Substitutions in an antibody Fv designed against a YqzH-like protein

The binder covered a largely helical surface of the YqzH-like protein from Litchfieldia salsa, where acidic side chains lay among tyrosines and bordering loops. All structures and binding outcomes described here were predicted by computation, and none was measured.

Target sequence, possibly a single domain: MIIFENTRYNEVPTNEGVYMDEKLLHKMIQKCFLQYNHNLESVPLTKEEYLDLLVEIKQVLAINPNENLYDIINDLVYEYLTK

Starting Fv: VH: QVQLQESGPGLVKPSETLSLTCTVSGGSISISLVRWGWIRQPPGKGLEWIGSIKYQGRAYYNPSLKSRVTISVDTSKNQFSLKMNSMTAADTAVYYCARETLKGGSGGEPIPASYFDYWGQGTLVTVSS VL: QSALTQPPSVSGAPGQRVAISCTGSSASIKPGFGFHWYQQLPRTAPKLLIYGNSNRPSGVPDRFSGSQSGTSASLVITGLQPEDEADYFCQSKDVSRSAEVFGTGTKVTVL

Structure prediction before any mutation:
């Protein structure tokens, strides 16, 4: 498990990107799937699926560093569930 | 409350590029959990999704049209736009802009959903030599 | 477009019940996603009528109801009224193309 420390993005409006706490990010992803009635504890993503989703989230953040992380995750989870 | 209005030329010559703009009023284009979409309807026929864009610039396209379509957004003008290259007579249609919402259903049973809750009035684009 | 098929027309007398099917190809439409319905009155833009299979936006009468089974959906209009004469379109996601897709459309005629 890789842990990203993100201590500055909440306090600085001009942060270049969000260093993601992997535990927090995992929680946000689980919550987003659950809002679509998809329980990752019962029907988990494969390791490859999860890592692919993480890569996508990080790529979107790199291009759009000021985008709300919840909005990114929700948009990408919707696309995942509807593929 | 939120209102959308298409603007652009009503006549396009074959092989030329269509350029349309949608102006959003009564609310900001910069909203979370929303996409801004283009849909077309040939006269007397059904609806075809062209593509949608998030206010941050990430776009999603119908694969059948993707090679000749570009959607863009200008948040400073509260507008988003459609460019479609290589127009033919088959592209004659009413073009709508619409707000696409990604929220689930009501009653506490959310499901994956993406639907168009506000529409512009539409603009007829005729492709004629 | 062919991923969601609707009958071209249905008709009913005032006060009657009509149902409009929206039949999804299992190759293109995945169960468990929302189906949405639009009413298009003559010479107007479509208007959202039902979202997430069965939810009515504010202002839509409860005589309109929607349901879903597998890769198909149904719109039911009870107590049919003259103002219900319109075209009706379903919509969902075509997973084989990663595209939003509308049904072929149904004209409702009030006799």
């Amino acid at each position: 498990m890789i842990i990203f420390e993100n201590t500055r993005y909440n306090e600085v409006p001009t942060n270049e990107g969000v260093y993601m706490d992997e535990k927090l990010l995992h929680k946000m992803i689980q919550k987003c799937f659950l809002q679509y009635n998809h329980n990752l504890e019962s029907v988990p993503l494969t390791k490859e699926e999860y890592l692919d989703l993480l890569v996508e989230i990080k790529q979107v953040l790199a291009i759009n560093p000021n985008e709300n992380l919840y909005d990114i995750i929700n948009d990408l989870v919707y696309e995942y569930l509807t593929k | 409350q939120v209102q959308l209005q298409e603007s652009g030329p009503g006549l396009v010559k074959p092989s030329e590029t269509l350029s349309l703009t949608c102006t959003v009023s009564g609310g900001s284009i910069s909203i979370s959990l929303v996409r801004w979409g283009w849909i077309r309807q040939p006269p007397g026929k059904g609806l075809e999704w062209i593509g949608s864009i998030k206010y941050q610039g990430r776009a999603y396209y119908n694969p059948s049209l993707k090679s000749r379509v570009t959607i863009s957004v200008d948040t400073s003008k509260n507008q988003f736009s459609l460019k479609m290259n290589s127009m033919t007579a088959a592209d004659t249609a009413v073009y709508y802009c619409a707000r696409e919402t990604l929220k689930g259903g009501s009653g506490g049973e959310p499901i994956p959903a993406s639907y168009f809750d506000y529409w512009g009035q539409g603009t007829l684009v005729t492709v004629s030599s | 477009q062919s991923a969601l098929t609707q009958p071209p027309s249905v008709s009913g007398a005032p006060g009657q019940r009509v149902a409009i099917s929206c039949t999804g190809s299992s190759a293109s439409i995945k169960p468990g996603f929302g189906f949405h319905w639009y009413q298009q009155l003559p010479r107007t833009a479509p208007k959202l009528l039902i979202y997430g299979n069965s939810n009515r936006p504010s202002g839509v009468p409860d005589r309109f109801s929607g349901s879903q089974s597998g890769t198909s959906a149904s719109l039911v209009i009870t107590g049919l009224q003259p103002e219900d004469e319109a075209d009706y379109f379903c919509q969902s996601k075509d997973v084989s193309r990663s595209a939003e897709v509308f049904g072929t459309g149904t004209k409702v005629t009030v006799l």

HC and LC denote the binder's heavy and light chains, numbered sequentially rather than by an antibody scheme. Each variant was made from the parent, the best design so far, and compared with it.

1. HC Leu102Ser, Pro112Ala and Ala113Ile altered CDR-H3. Leu102 had rested against target Asp75, while Pro112 grazed target Tyr36 and Ala113 grazed Tyr36 and Tyr78. The calculation strongly disfavored the variant. No reliable pose emerged, and the three substitutions could not be judged separately.

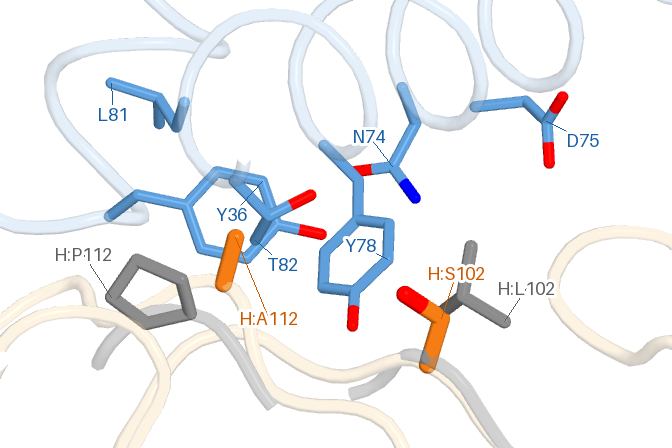
HC Pro112Ala and Leu102Ser on the parent's pose near target Tyr36, Asp75 and Tyr78, with old side chains gray, new ones orange and target residues blue. Only one of the repeated predictions is pictured each time, with dashes for its possible hydrogen bonds; the text counts only contacts that most of the models share.

2. HC Arg35Thr replaced a CDR-H1 arginine that formed salt bridges with target Asp75 and Glu79. The modelled interaction became much weaker, with no dependable pose. Threonine, short and neutral, probably could neither reach the two carboxylates nor balance their charge.

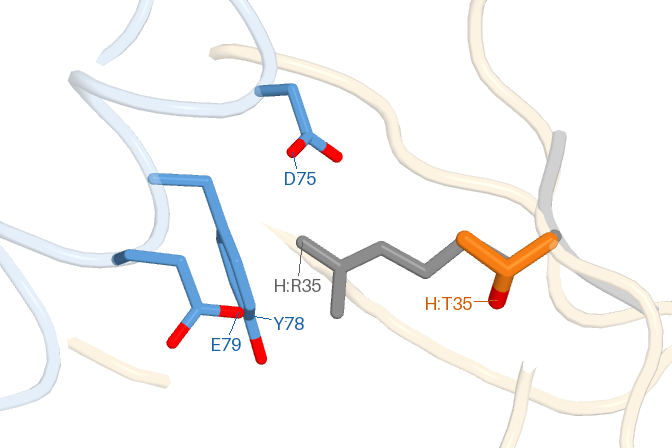
HC Arg35Thr on the parent's pose near target Asp75, Tyr78 and Glu79.

3. HC Arg35Tyr was combined with HC Gln56Tyr and Pro112Ala. Arg35 had paired with the two target acids, Gln56 had hydrogen-bonded to target Glu67, and Pro112 had brushed target Tyr36. This variant was far inferior by the score and could not be placed with confidence. Removing arginine's charge was a plausible cause, although the other substitutions may have contributed.

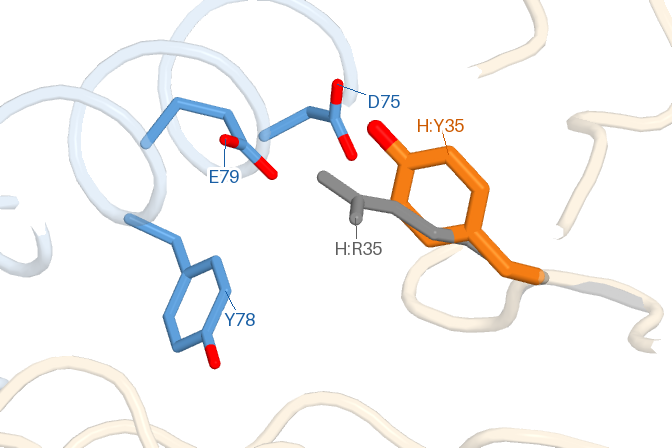
HC Arg35Tyr on the parent's pose beside target Asp75, Tyr78 and Glu79.

4. HC Leu33Gly, Ala113Val and Ser114Asp changed residues that lay, respectively, against target Asp71, at the edge of Tyr36 and Tyr78, and against Tyr78. The variant was disfavored by the calculation, and its pose was uncertain. Losing leucine's bulk or bringing aspartate to an acidic surface could have been responsible.

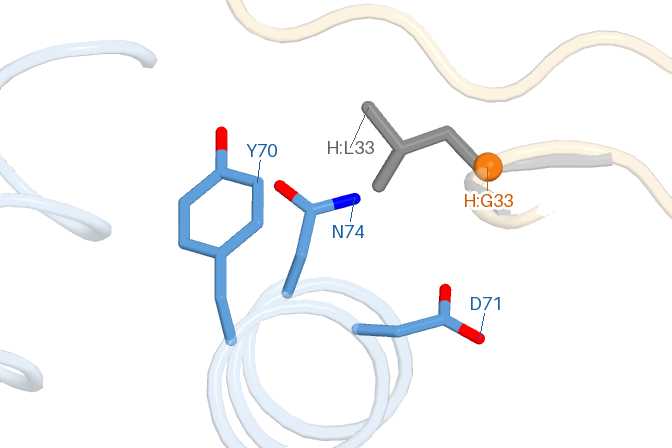
HC Leu33Gly on the parent's pose near target Tyr70, Asp71 and Asn74.

5. HC Glu109Arg and Pro110Arg accompanied LC Lys93Asn. Glu109 had no persistent partner, Pro110 lay against target Gln35, and Lys93 against target Thr82. The modelled interaction weakened, leaving no trustworthy pose. Added positive charge was evidently no guarantee of improvement, even against an acidic target.

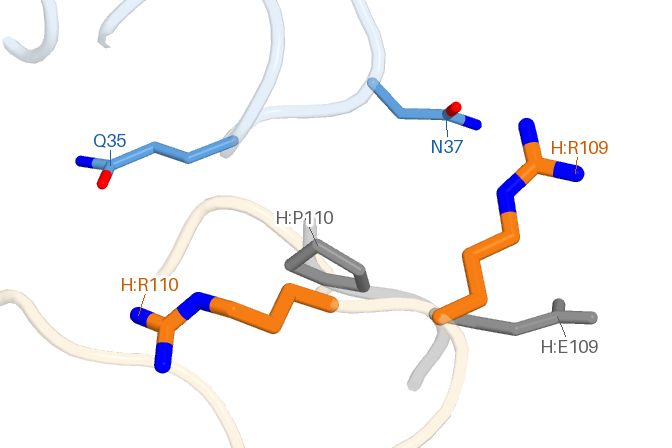
HC Pro110Arg and Glu109Arg on the parent's pose near target Gln35 and Asn37.

6. HC Arg58Lys and Tyr60Asn were joined by LC Glu100Trp. Arg58 made no lasting contact, Tyr60 leaned on target Glu79, and Glu100 hydrogen-bonded to target Tyr78. By the score, the variant was inferior. It lacked a credible pose, perhaps because one contacting side chain had shrunk while another had become much bulkier.

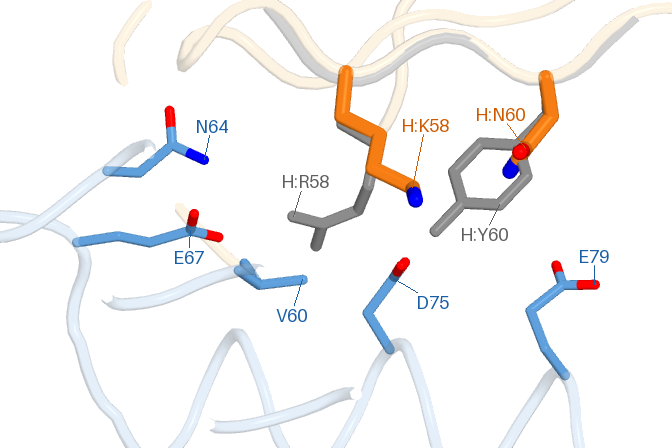
HC Arg58Lys and Tyr60Asn on the parent's pose near target Glu67, Asp75 and Glu79.

7. HC Arg35Tyr was made alone, at the position that bridged target Asp75 and Glu79. The calculation disfavored it and found no convincing pose. Since both a small and a large neutral residue had fared worse than arginine, the position probably needed positive charge rather than bulk alone.

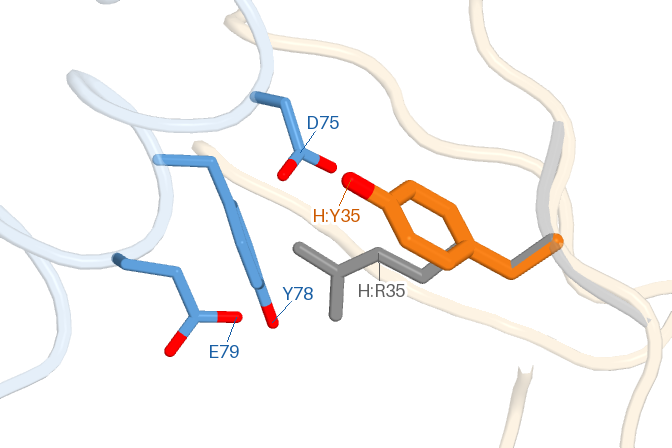
HC Arg35Tyr on the parent's pose with target Asp75, Tyr78 and Glu79.

8. In HC Ser32Arg, Leu102Gly and Pro112Tyr, the serine had no steady partner, the leucine contacted target Asp75, and the proline skimmed target Tyr36. The modelled interaction grew far weaker, and the pose was unresolved. As in variant 1, Leu102 and Pro112 had been replaced together, suggesting that at least one helped to seat CDR-H3.

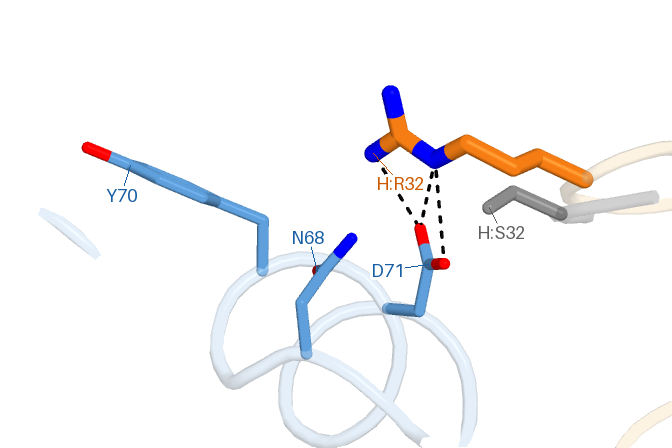
HC Ser32Arg near target Asn68, Tyr70 and Asp71.

9. HC Ser32Gly and Lys54Pro were combined with LC Val95Asn. Only Lys54, in CDR-H2, had a steady contact, a salt bridge to target Asp75. The calculation strongly favored this variant, which became the parent with all three substitutions. In a shifted pose, Pro54 packed against Asp75, Gly32 grazed target Asp71, and Asn95 met target Lys83. HC Leu33 took up target Gln35 as HC Pro110 left it, and HC Arg35 added a hydrogen bond to the Asp75 backbone and packing against target Glu79. Altered loop shape may have allowed a better fit that outweighed the lost salt bridge, but no substitution could be credited alone.

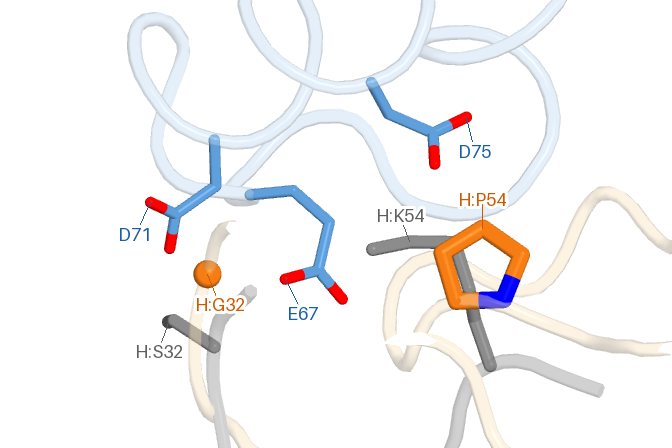
HC Lys54Pro and Ser32Gly near target Glu67, Asp71 and Asp75.

10. HC Tyr60Arg exchanged a CDR-H2 tyrosine that now hydrogen-bonded to target Asp75 and lay against both Asp75 and Glu79. The result was inferior by the score. Arginine packed against Glu79 and formed a salt bridge with it, but lost Asp75. An exposed ion pair apparently did not repay the loss of a rigid ring spanning both acids.

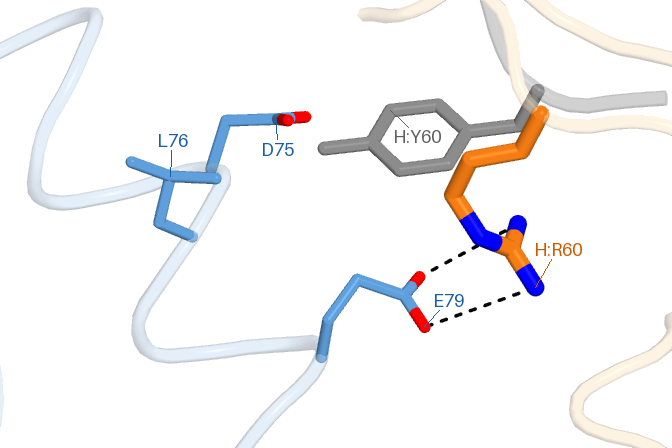
HC Tyr60Arg beside target Asp75, Leu76 and Glu79.

11. HC Gly57Tyr and Arg58Lys were made with LC Phe33Tyr. Gly57 had just reached target Ile63, and Phe33 had rested on target Thr82. Arg58 now formed a salt bridge with target Glu56, hydrogen-bonded to Gln59 and packed against Val60. The modelled interaction became much weaker. Tyr57 contacted target Val60 and Leu76, and LC Tyr33 kept Thr82 while adding packing and a backbone hydrogen bond at Leu81, but Lys58 only grazed Glu56. Despite gains elsewhere, HC Leu33 lost target Gln35, HC Pro54 lost Asp75, and HC Arg35 lost its backbone hydrogen bond. The new contacts seemed to come at the expense of more valuable ones.

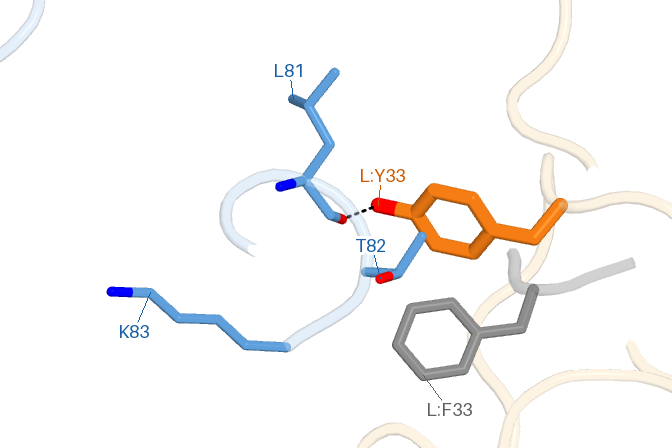
LC Phe33Tyr beside target Leu81, Thr82 and Lys83.

12. HC Arg58Tyr and Ser114Ile were paired with LC Glu100Arg. Arg58 had engaged target Glu56, Gln59 and Val60, while Ser114 lay against target Tyr78 and Glu100 brushed it. The variant was heavily disfavored by the calculation and had no reliable pose. Losing the Glu56 salt bridge or crowding Tyr78 were both possible explanations.

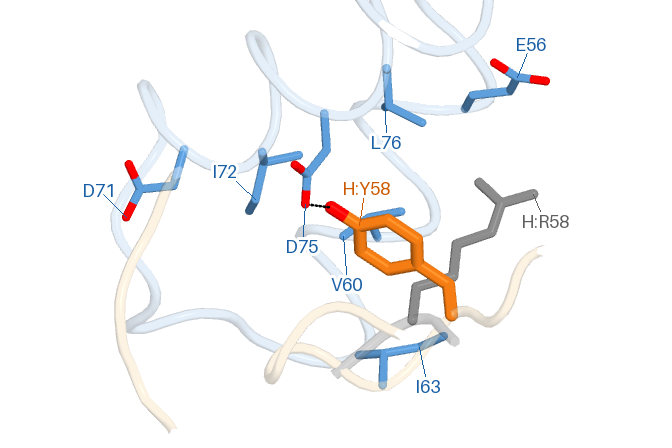
HC Arg58Tyr near target Glu56, Val60 and Ile63.

13. HC Ala113Val enlarged a CDR-H3 residue that made only glancing contact with target Tyr78. The modelled interaction got stronger, and the variant became the parent. Valine still only grazed Tyr78, but HC Leu33 gained target Tyr36, HC Arg35 gained Tyr78, and the HC Gln56 backbone hydrogen-bonded to target Asn64. LC Asn95 lost target Lys83. The branched side chain probably acted indirectly by adjusting the loop. Its presence in variant 4 showed how companions, or a different parent, could mask a useful substitution.

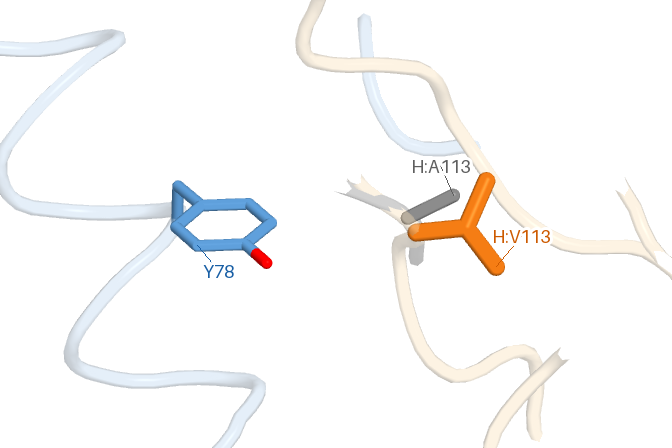
HC Ala113Val beside target Tyr78.

14. HC Gln56Tyr replaced a CDR-H2 residue that packed against target Glu67, Asp71 and Ile72 and hydrogen-bonded through its backbone to Asn64. The two designs were about level by the score, so the parent was retained. Tyrosine kept Glu67 and Ile72, added Val60 and hydrogen-bonded to Asp75, but gave up Asn64 and Asp71. The gains and losses appeared to cancel.

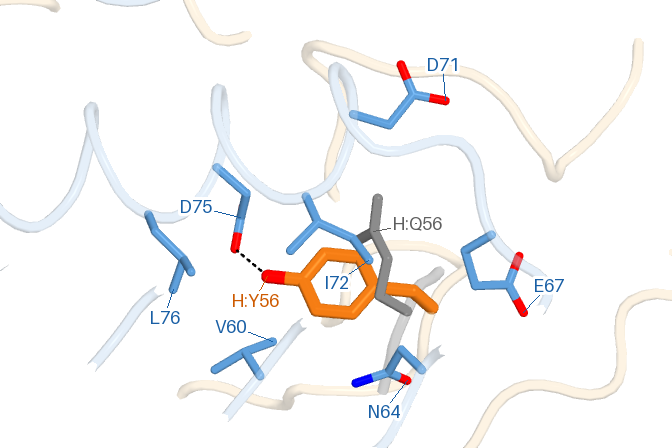
HC Gln56Tyr among target Val60, Asn64, Glu67, Ile72 and Asp75.

15. HC Tyr55Glu removed a CDR-H2 ring that lay against target Glu67 and Asp71 and hydrogen-bonded to the latter. The calculation disfavored it by a wide margin, yielding no dependable pose. Glutamate probably sacrificed the packing while placing a negative charge beside two others.

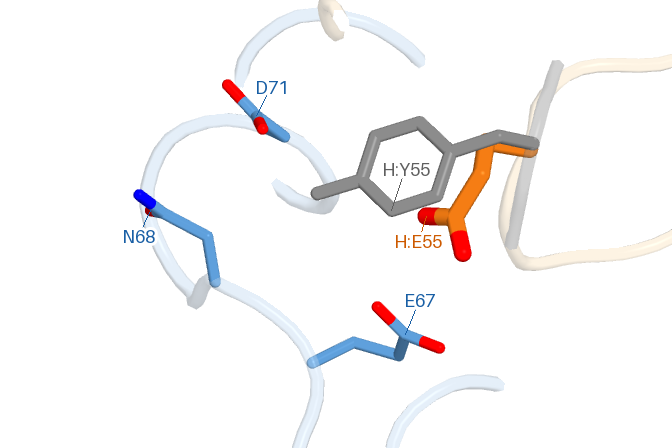
HC Tyr55Glu on the parent's pose near target Glu67, Asn68 and Asp71.

16. HC Gly32Leu, Tyr55Phe and Ile111Gln were introduced together. Gly32 had grazed target Asp71, Tyr55 had engaged Glu67 and Asp71, and Ile111 had lightly touched target Leu81 and Thr82. The variant proved far inferior by the score, with an uncertain pose. Phenylalanine lacked tyrosine's hydrogen-bonding hydroxyl and leucine may have crowded Asp71, but neither effect was isolated.

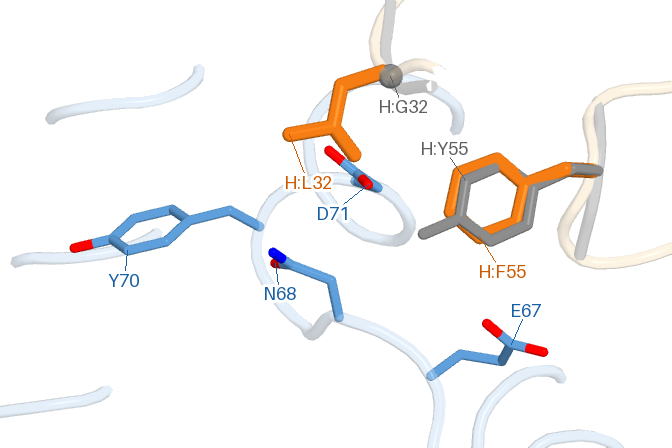
HC Tyr55Phe and Gly32Leu on the parent's pose near target Glu67, Tyr70 and Asp71.

17. HC Leu33Gly and Pro110Arg were combined with LC Lys93Asn. Leu33 now packed against target Gln35, Tyr36 and Asn74, Pro110 met target Asn37, and Lys93 both touched and hydrogen-bonded to target Thr82. The modelled interaction weakened sharply, and no credible pose remained. Glycine could not have replaced leucine's packing, and asparagine may have been too short to reach Thr82.

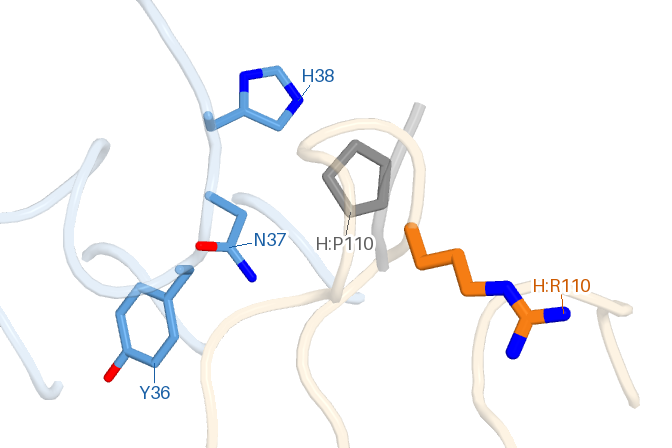
HC Pro110Arg on the parent's pose near target Tyr36, Asn37 and His38.

18. HC Val34Ile, Gln56Tyr and Pro110Arg changed a valine with no steady contact, the glutamine at target Asn64, Glu67, Asp71 and Ile72, and the proline at target Asn37. The calculation showed no clear preference, and the parent stood. Ile34 remained without a partner, Tyr56 again hydrogen-bonded to target Asp75, and HC Tyr55 lost its packing on Glu67. Arg110 hydrogen-bonded to the Asn37 backbone and engaged target His38. Its tolerance here suggested that HC Leu33Gly or LC Lys93Asn had caused the decline in variant 17.

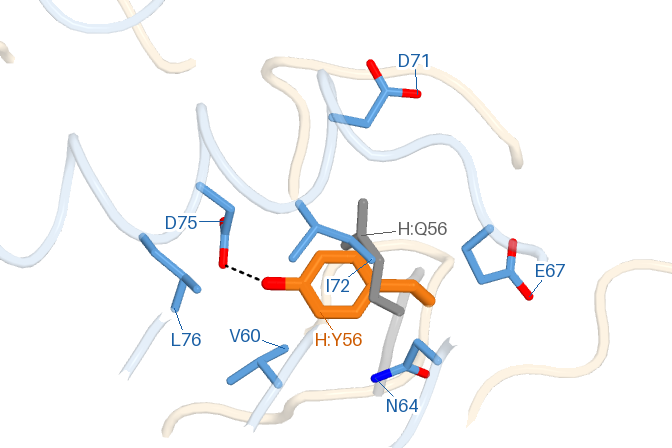
HC Gln56Tyr near target Glu67, Asp71, Ile72 and Asp75.

The best design was variant 13, carrying HC Ser32Gly, Lys54Pro and Ala113Val with LC Val95Asn. It was far superior to the starting Fv by the score, and its interface was predicted with confidence.

Final sequence: VH: QVQLQESGPGLVKPSETLSLTCTVSGGSISIGLVRWGWIRQPPGKGLEWIGSIPYQGRAYYNPSLKSRVTISVDTSKNQFSLKMNSMTAADTAVYYCARETLKGGSGGEPIPVSYFDYWGQGTLVTVSS VL: QSALTQPPSVSGAPGQRVAISCTGSSASIKPGFGFHWYQQLPRTAPKLLIYGNSNRPSGVPDRFSGSQSGTSASLVITGLQPEDEADYFCQSKDNSRSAEVFGTGTKVTVL

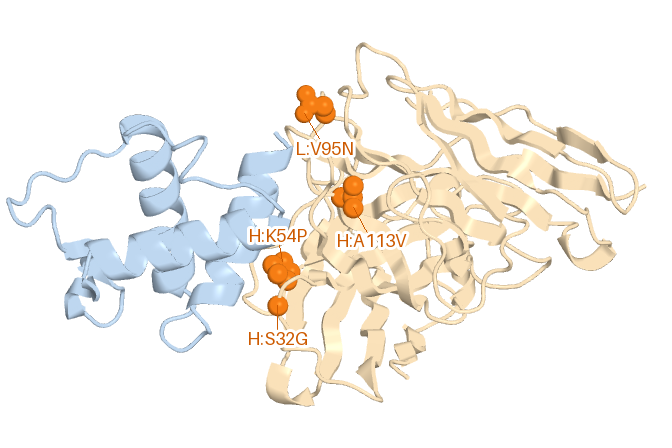
The final complex, with the target pale blue, the binder pale orange and side chains that differ from the start as orange spheres.

The predictions favored a binder that met the target's acids with arginine and tyrosine in particular places. Single substitutions gave the clearest support to HC Arg35 at target Asp75 and Glu79, HC Tyr60 across the same pair, and HC Tyr55 at Glu67 and Asp71. They also favored valine over alanine at HC 113, near target Tyr78.

Less direct evidence supported HC Gly32 and Pro54 with LC Asn95 as a set, HC Arg58 opposite target Glu56, and the long LC Lys93 at Thr82. Nonpolar HC Leu33, Leu102 and Pro112 covered the region around target Tyr36 and Tyr78. HC 56 accepted glutamine or tyrosine, and HC 110 appeared to accept proline or arginine. The calculations argued against neutral residues at HC 35, an acid at HC 55, and giving up well-placed packing merely to add a salt bridge.